The surface that this nanobody covers on a Streptococcus GNAT family acetyltransferase is built from proline-rich loops, neighbouring helices, and strands that mix hydrophobic side chains with charged ones.

Target sequence: MKISQFSKHYQVRKLADADLEQVLVLYQTNPLYFEHFPPLPSLESLANDLVDCPPGKELSDKYFLGFWDKERLVAILDLIDGYPTEDTAYIGLFMVDSRLAGQGLGSKVIAELLSRLATHFKKVRLGYVESNPQASHFWSKVGFCPTGEVKELAGKTIVIAEYALDEY

Starting nanobody: QLQLVESGGGLVQAGGSLRLSCTASGSRGSMGWFRQGPGKEREFVAVIDKVGSETYYVDSVKGRFTISRDNAKNTLYLQMNSLKSEDTAVYYCAAFNYRYPEKQYWGKGTRVTVSS

This is the structural model for those sequences.
Amino acid sequence: MKISQFSKHYQVRKLADADLEQVLVLYQTNPLYFEHFPPLPSLESLANDLVDCPPGKELSDKYFLGFWDKERLVAILDLIDGYPTEDTAYIGLFMVDSRLAGQGLGSKVIAELLSRLATHFKKVRLGYVESNPQASHFWSKVGFCPTGEVKELAGKTIVIAEYALDEY
Amino acid sequence: QLQLVESGGGLVQAGGSLRLSCTASGSRGSMGWFRQGPGKEREFVAVIDKVGSETYYVDSVKGRFTISRDNAKNTLYLQMNSLKSEDTAVYYCAAFNYRYPEKQYWGKGTRVTVSS
């Protein structure tokens, strides 16, 4: 999977330890996300994010990516190859620097990503907290549909949503 | 495969204390305790985040129960003080990840009985 093709507008590369201070700044522009998904961001939690994988997946299946405008980090994507099934890409996190919000940047990035994933996967899946209207609005706007599956995690309801890629 | 093994359950008098342990084979995510009382559905008790910095409790145990973790030993704890008969349940250790929520892992449980 050629990650450089995920965006025509931004340089896409895997995040590394040297990037974590900029990642932290971007995370801190999105404080409402971490009210729903603890812990609050720190360099320790971000170091864990670099290697955190779902069960049965390895680091080689993980694409923890930065989208860069020259030296400025504008968005972050955590993408898992083959989760929960081998024909599926899973978005564990998508986050835009909120200081750049209001120009449809997130929607444009996701639309281009989905076009590139269609050659490798049949579908893309993700979860969002049911009580987070910002998340539900964004993912619906870009074409994700709730599957009817929910997961109950520590008093939170996570809606599972899916985008079918084989229609392209 | 992530494996979770609970221990520390037993019979205790009301007002007493117990400490539950759960050994994991390498969890990197959030961990928590759930319980299922006789004739009841499984309910949330407590959760701790992956670095140990934030904890959350169901209201009925706040001030009495303390969740903690030792990530070097891959072990989760539940210190239960001031036990009441209503705390009688099978206690389950769970591991999950908010970022990748579609699969969750559960231990087989440890029984706690609080006698009046």

Residues are numbered sequentially along each chain, without an antibody numbering scheme, and all mutations were in the binder. All structures and binding outcomes here are computational estimates, not measurements.

The first variant combined Y100R and Y105R. Binder Y100 lay among target P54, I80, Y83 and Y90 and hydrogen-bonded to K62, D78 and the D52 backbone, while binder Y105 rested on target P55. This variant greatly underperformed in silico, so the starting design remained the parent sequence. The nanobody could no longer be placed reliably. Flexible, charged arginines probably made poor substitutes for the packed rings, though either mutation could have been responsible.

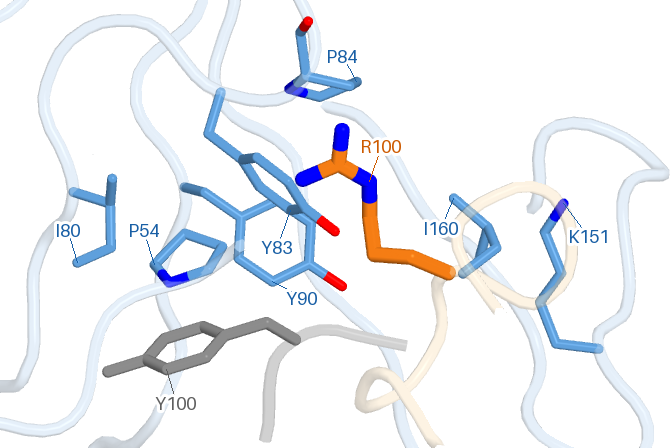
Y100R laid onto the earlier pose near target I80, Y83 and Y90, with the old side chain gray, the new one orange and target residues blue. The close-ups each come from a single predicted structure, whose polar contacts are dashed; the text goes by what most predictions agree on, which may be fewer bonds.

Next came R99W with Y100W. Beside the tyrosine just described, binder R99 formed salt bridges with target D49 and D78 but sat near the positive K62. The variant outperformed the start in silico and became the parent sequence. W99 hydrogen-bonded to target Y33 and lay against F64, G92 and L93, while W100 kept much of the tyrosine's packing without its hydrogen bonds. Added packing and relief of repulsion at position 99 may have outweighed the lost salt bridges.

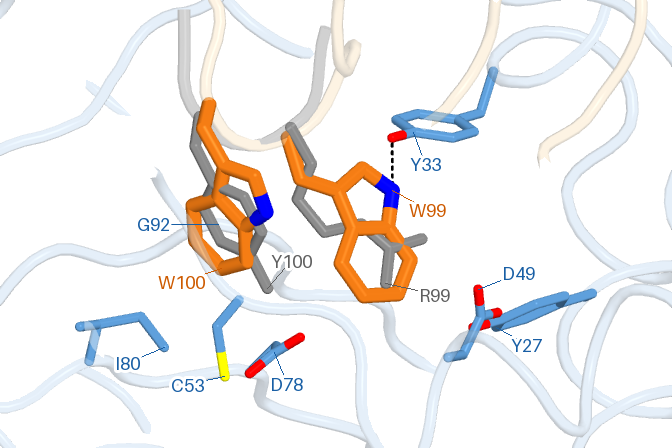
R99W and Y100W among target Y33, D49, D78 and I80.

R28F replaced an arginine that had no lasting contact with the target. The result was expected to be a stronger binder and was carried forward. F28 settled against target P55, suggesting that the gain came from pairing an aromatic face with a proline ring.

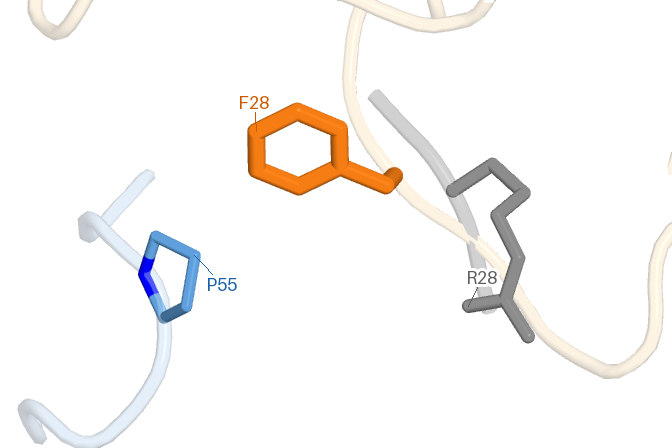
R28F beside target P55.

F28P, T55E and Y98F were then made together. Binder F28 covered target P55, binder T55 only grazed target P39, and binder Y98 touched target F37, L153 and A154 while hydrogen-bonding to the P38 backbone. A much weaker binder was expected, and the mutations were dropped. Neither P28 nor E55 held a contact, and F98 kept its packing but lacked the hydroxyl for the hydrogen bond. The losses at both 28 and 98 plausibly contributed.

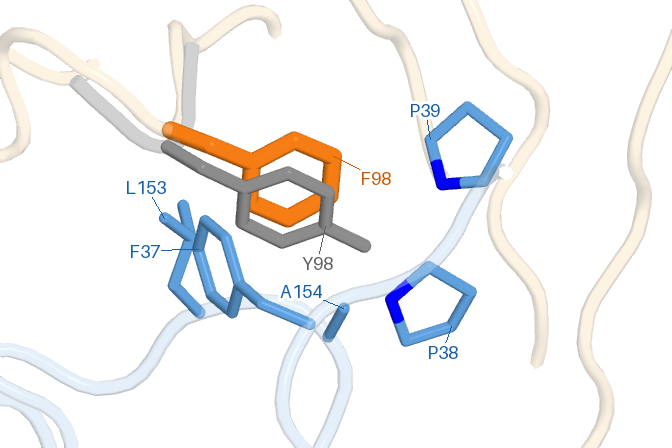
Y98F near target F37, P38 and L153.

Another variant paired F96L with Y98R, replacing two rings that both leaned on target L153 and A154. In silico it underperformed the parent sequence by a wide margin. The nanobody shifted, with L96 touching only target L153 and R98 turning to the backbone of target F37 and P39. Poorer coverage of the hydrophobic patch was a likely cause.

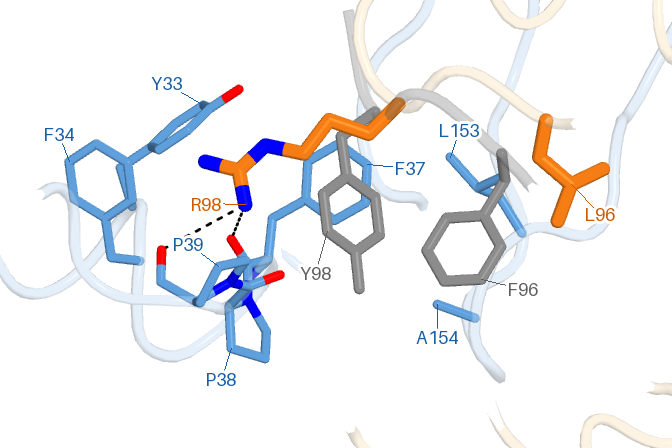
F96L and Y98R with target F37, P39, L153 and A154.

W100Y, made alone, exchanged the indole lying against target C53, P54, I80 and Y90 for the original tyrosine. Performance in silico was essentially unchanged, and the parent sequence kept W100. Y100 regained its hydrogen bonds to target K62, D78 and the D52 backbone. Burying polar groups costs them their bonds to water, which may explain the even trade.

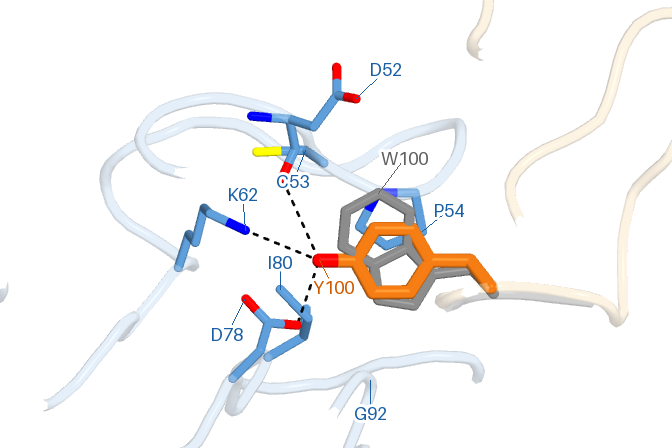
W100Y among target D52, K62, D78 and I80.

W100Y then appeared alongside F28Y and W99H. Binder F28 had rested on target P55, and binder W99 had reached target Y33, D49 and F64. This combination greatly outperformed the parent sequence in silico and replaced it. Y28 stayed on target P55, H99 touched target G92 and L93, and both H99 and Y100 hydrogen-bonded to target D78. A compact polar ring may suit that acid better than an indole does. Because W100Y alone was neutral, the gain probably required at least one of the other mutations.

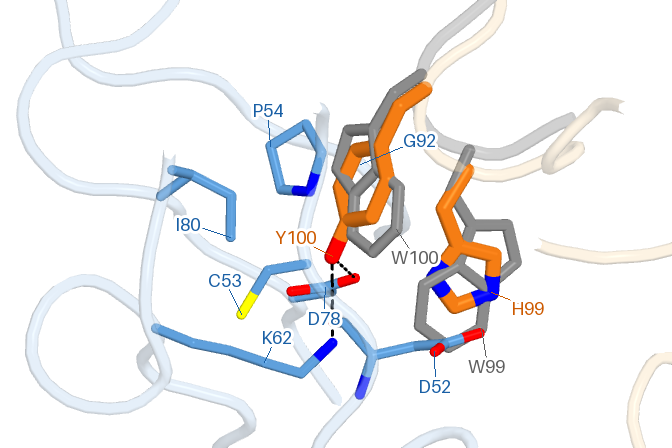
W99H and W100Y around target K62, D78 and G92.

E54T, P101F and Y105F altered residues that touched, respectively, target P39 and S42, L153 and I158, and P55. The variant was expected to be a far weaker binder and was set aside. T54 kept only target P39, F105 left target P55, and F101 extended to target F37 and G127. Neighbouring binder E102 lost its hydrogen bond to target Y90, so removing the rigid proline may have disturbed the loop.

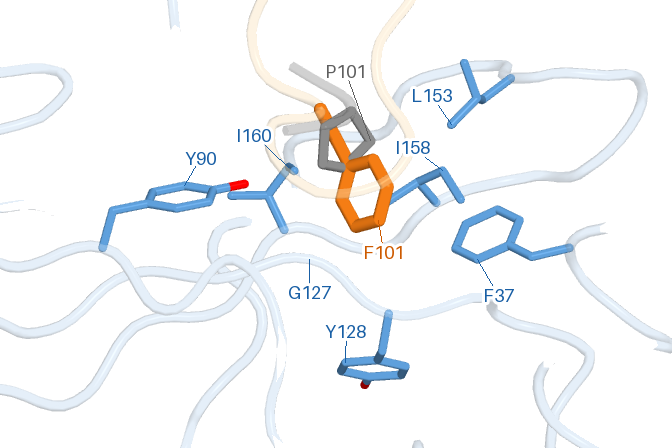
P101F near target F37, Y90, G127 and I158.

Y28H and K50G changed the ring on target P55 and a lysine that formed a salt bridge with target D52. The pair underperformed heavily in silico. Neither new residue kept a steady hold on the target, and either loss could account for the decline.

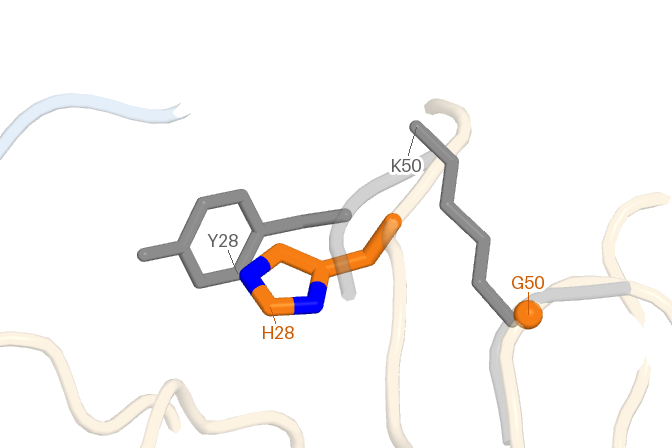
Y28H and K50G, with the old binder laid onto the new pose and no target residue near enough to draw.

V51S and E54S shortened a valine touching target E44, S45 and N48 and a glutamate touching target P39 and S42. Predicted binding was about the same, and the parent sequence was retained. The serines kept target E44 and P39, respectively, while binder S53 gained a hydrogen bond to target E44 that perhaps offset the lost packing.

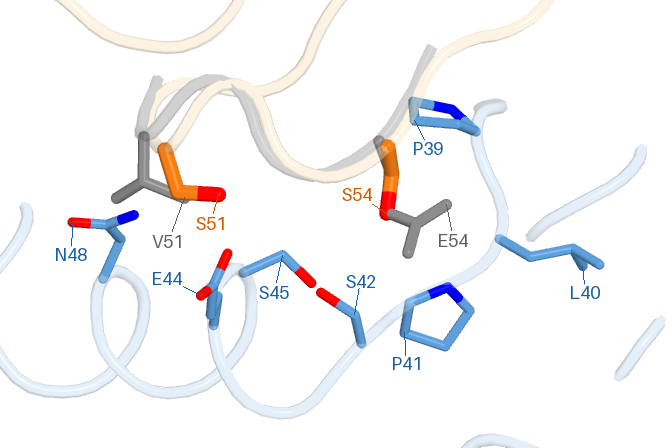
V51S and E54S along target P39, S42, E44 and N48.

Y56L replaced a tyrosine spanning target P38 and P39. The variant was expected to be a weaker binder. Leucine reached only P38, suggesting that a broad, flat ring covered the consecutive prolines better than a branched side chain.

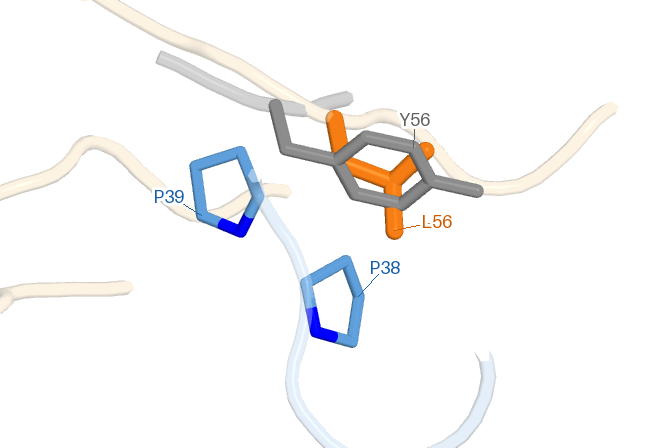
Y56L against target P38 and P39.

Y98H was combined with E102D. Binder Y98 contacted target F37, L153 and the P38 backbone, while binder E102 engaged target Y90 and I160 and formed a salt bridge with R125. In silico, this variant underperformed. H98 kept the backbone hydrogen bond but lost target L153, and D102 kept the salt bridge but lost target I160. The smaller side chains apparently preserved polar bonds while giving up useful hydrophobic contact.

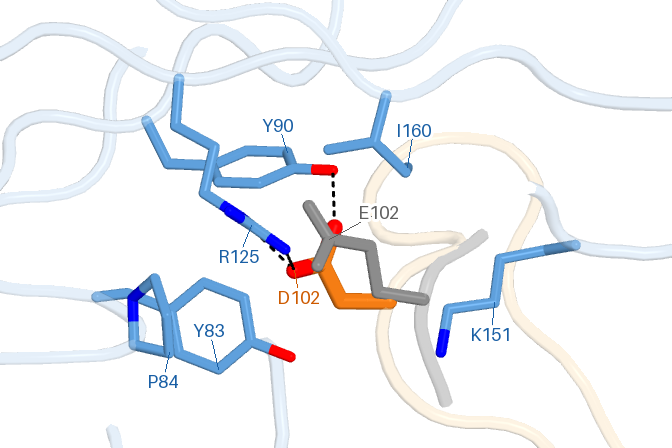
E102D near target Y90, R125, K151 and I160.

E54N and Y98W revisited the glutamate on target P39 and S42 and the tyrosine between target F37 and L153. The expectation was a weaker binder than the parent sequence. W98 kept the tyrosine's contacts and added target A154, but N54 lost target S42, as did binder S53, and binder V51 left target S45 and N48. Loosening of that binder loop, through either mutation, may have been the cost.

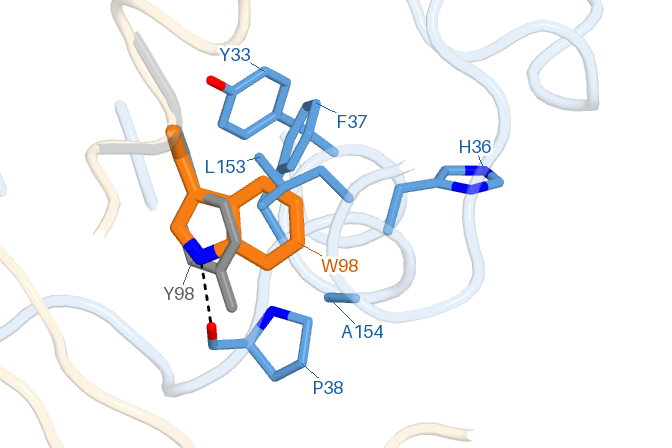
Y98W among target F37, P38, L153 and A154.

V51S was also tried with P101Y, changing the valine on target E44, S45 and N48 and the proline on target L153 and I158. This variant underperformed severely in silico. S51 held only target E44, Y101 added target F37 and G127, and binder E102 lost both its hydrogen bond to target Y90 and its contact with I160. Since V51S had been tolerated alongside E54S, the bulky ring at 101 was the likelier cause.

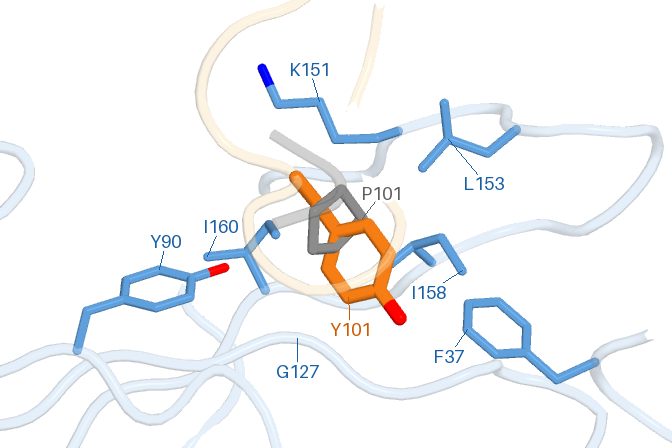
P101Y near target F37, Y90, G127 and I160.

T55L and Y105L replaced a threonine that brushed target P39 and a tyrosine lying on target P55. Together they were expected to make a much weaker binder, and they were not kept. L55 remained marginal, while L105 lost target P55. The missing ring contact may have mattered, although binder E54 and Y56 also lost contacts.

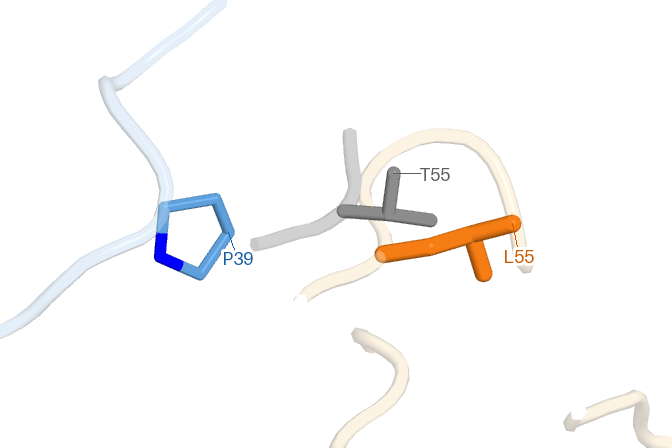
T55L beside target P39.

The best design overall came from the F28Y, W99H and W100Y variant. It differed from the start only by R28Y and R99H, had a confidently predicted interface, and was expected to be a much stronger binder.

Final nanobody: QLQLVESGGGLVQAGGSLRLSCTASGSYGSMGWFRQGPGKEREFVAVIDKVGSETYYVDSVKGRFTISRDNAKNTLYLQMNSLKSEDTAVYYCAAFNYHYPEKQYWGKGTRVTVSS

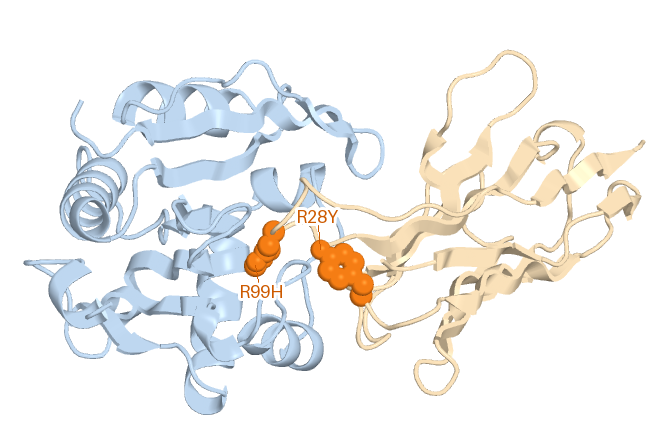
The final complex, with the target pale blue, the binder pale orange and side chains that differ from the start as orange spheres.

Against this target, the predictions favored a core of binder H99 and Y100, polar rings that both hydrogen-bonded to target D78, although tryptophan matched tyrosine at 100 when position 99 was also tryptophan. They also favored aromatic rings on the target's prolines: phenylalanine or tyrosine at binder 28 and tyrosine at 105 for P55, and tyrosine at 56 for P38 and P39. Single mutations supported the rings at 28 and 56.

On the less direct evidence of combined mutations, the predictions favored keeping binder Y98 for its packing and backbone hydrogen bond, a compact P101, and K50 and E102 opposite target D52 and R125. Binder positions 51 and 54 tolerated a pair of serines. The changes to avoid were arginine at 98, 100 or 105, large rings at 101, and smaller side chains that uncovered the target's prolines or its hydrophobic patch around L153.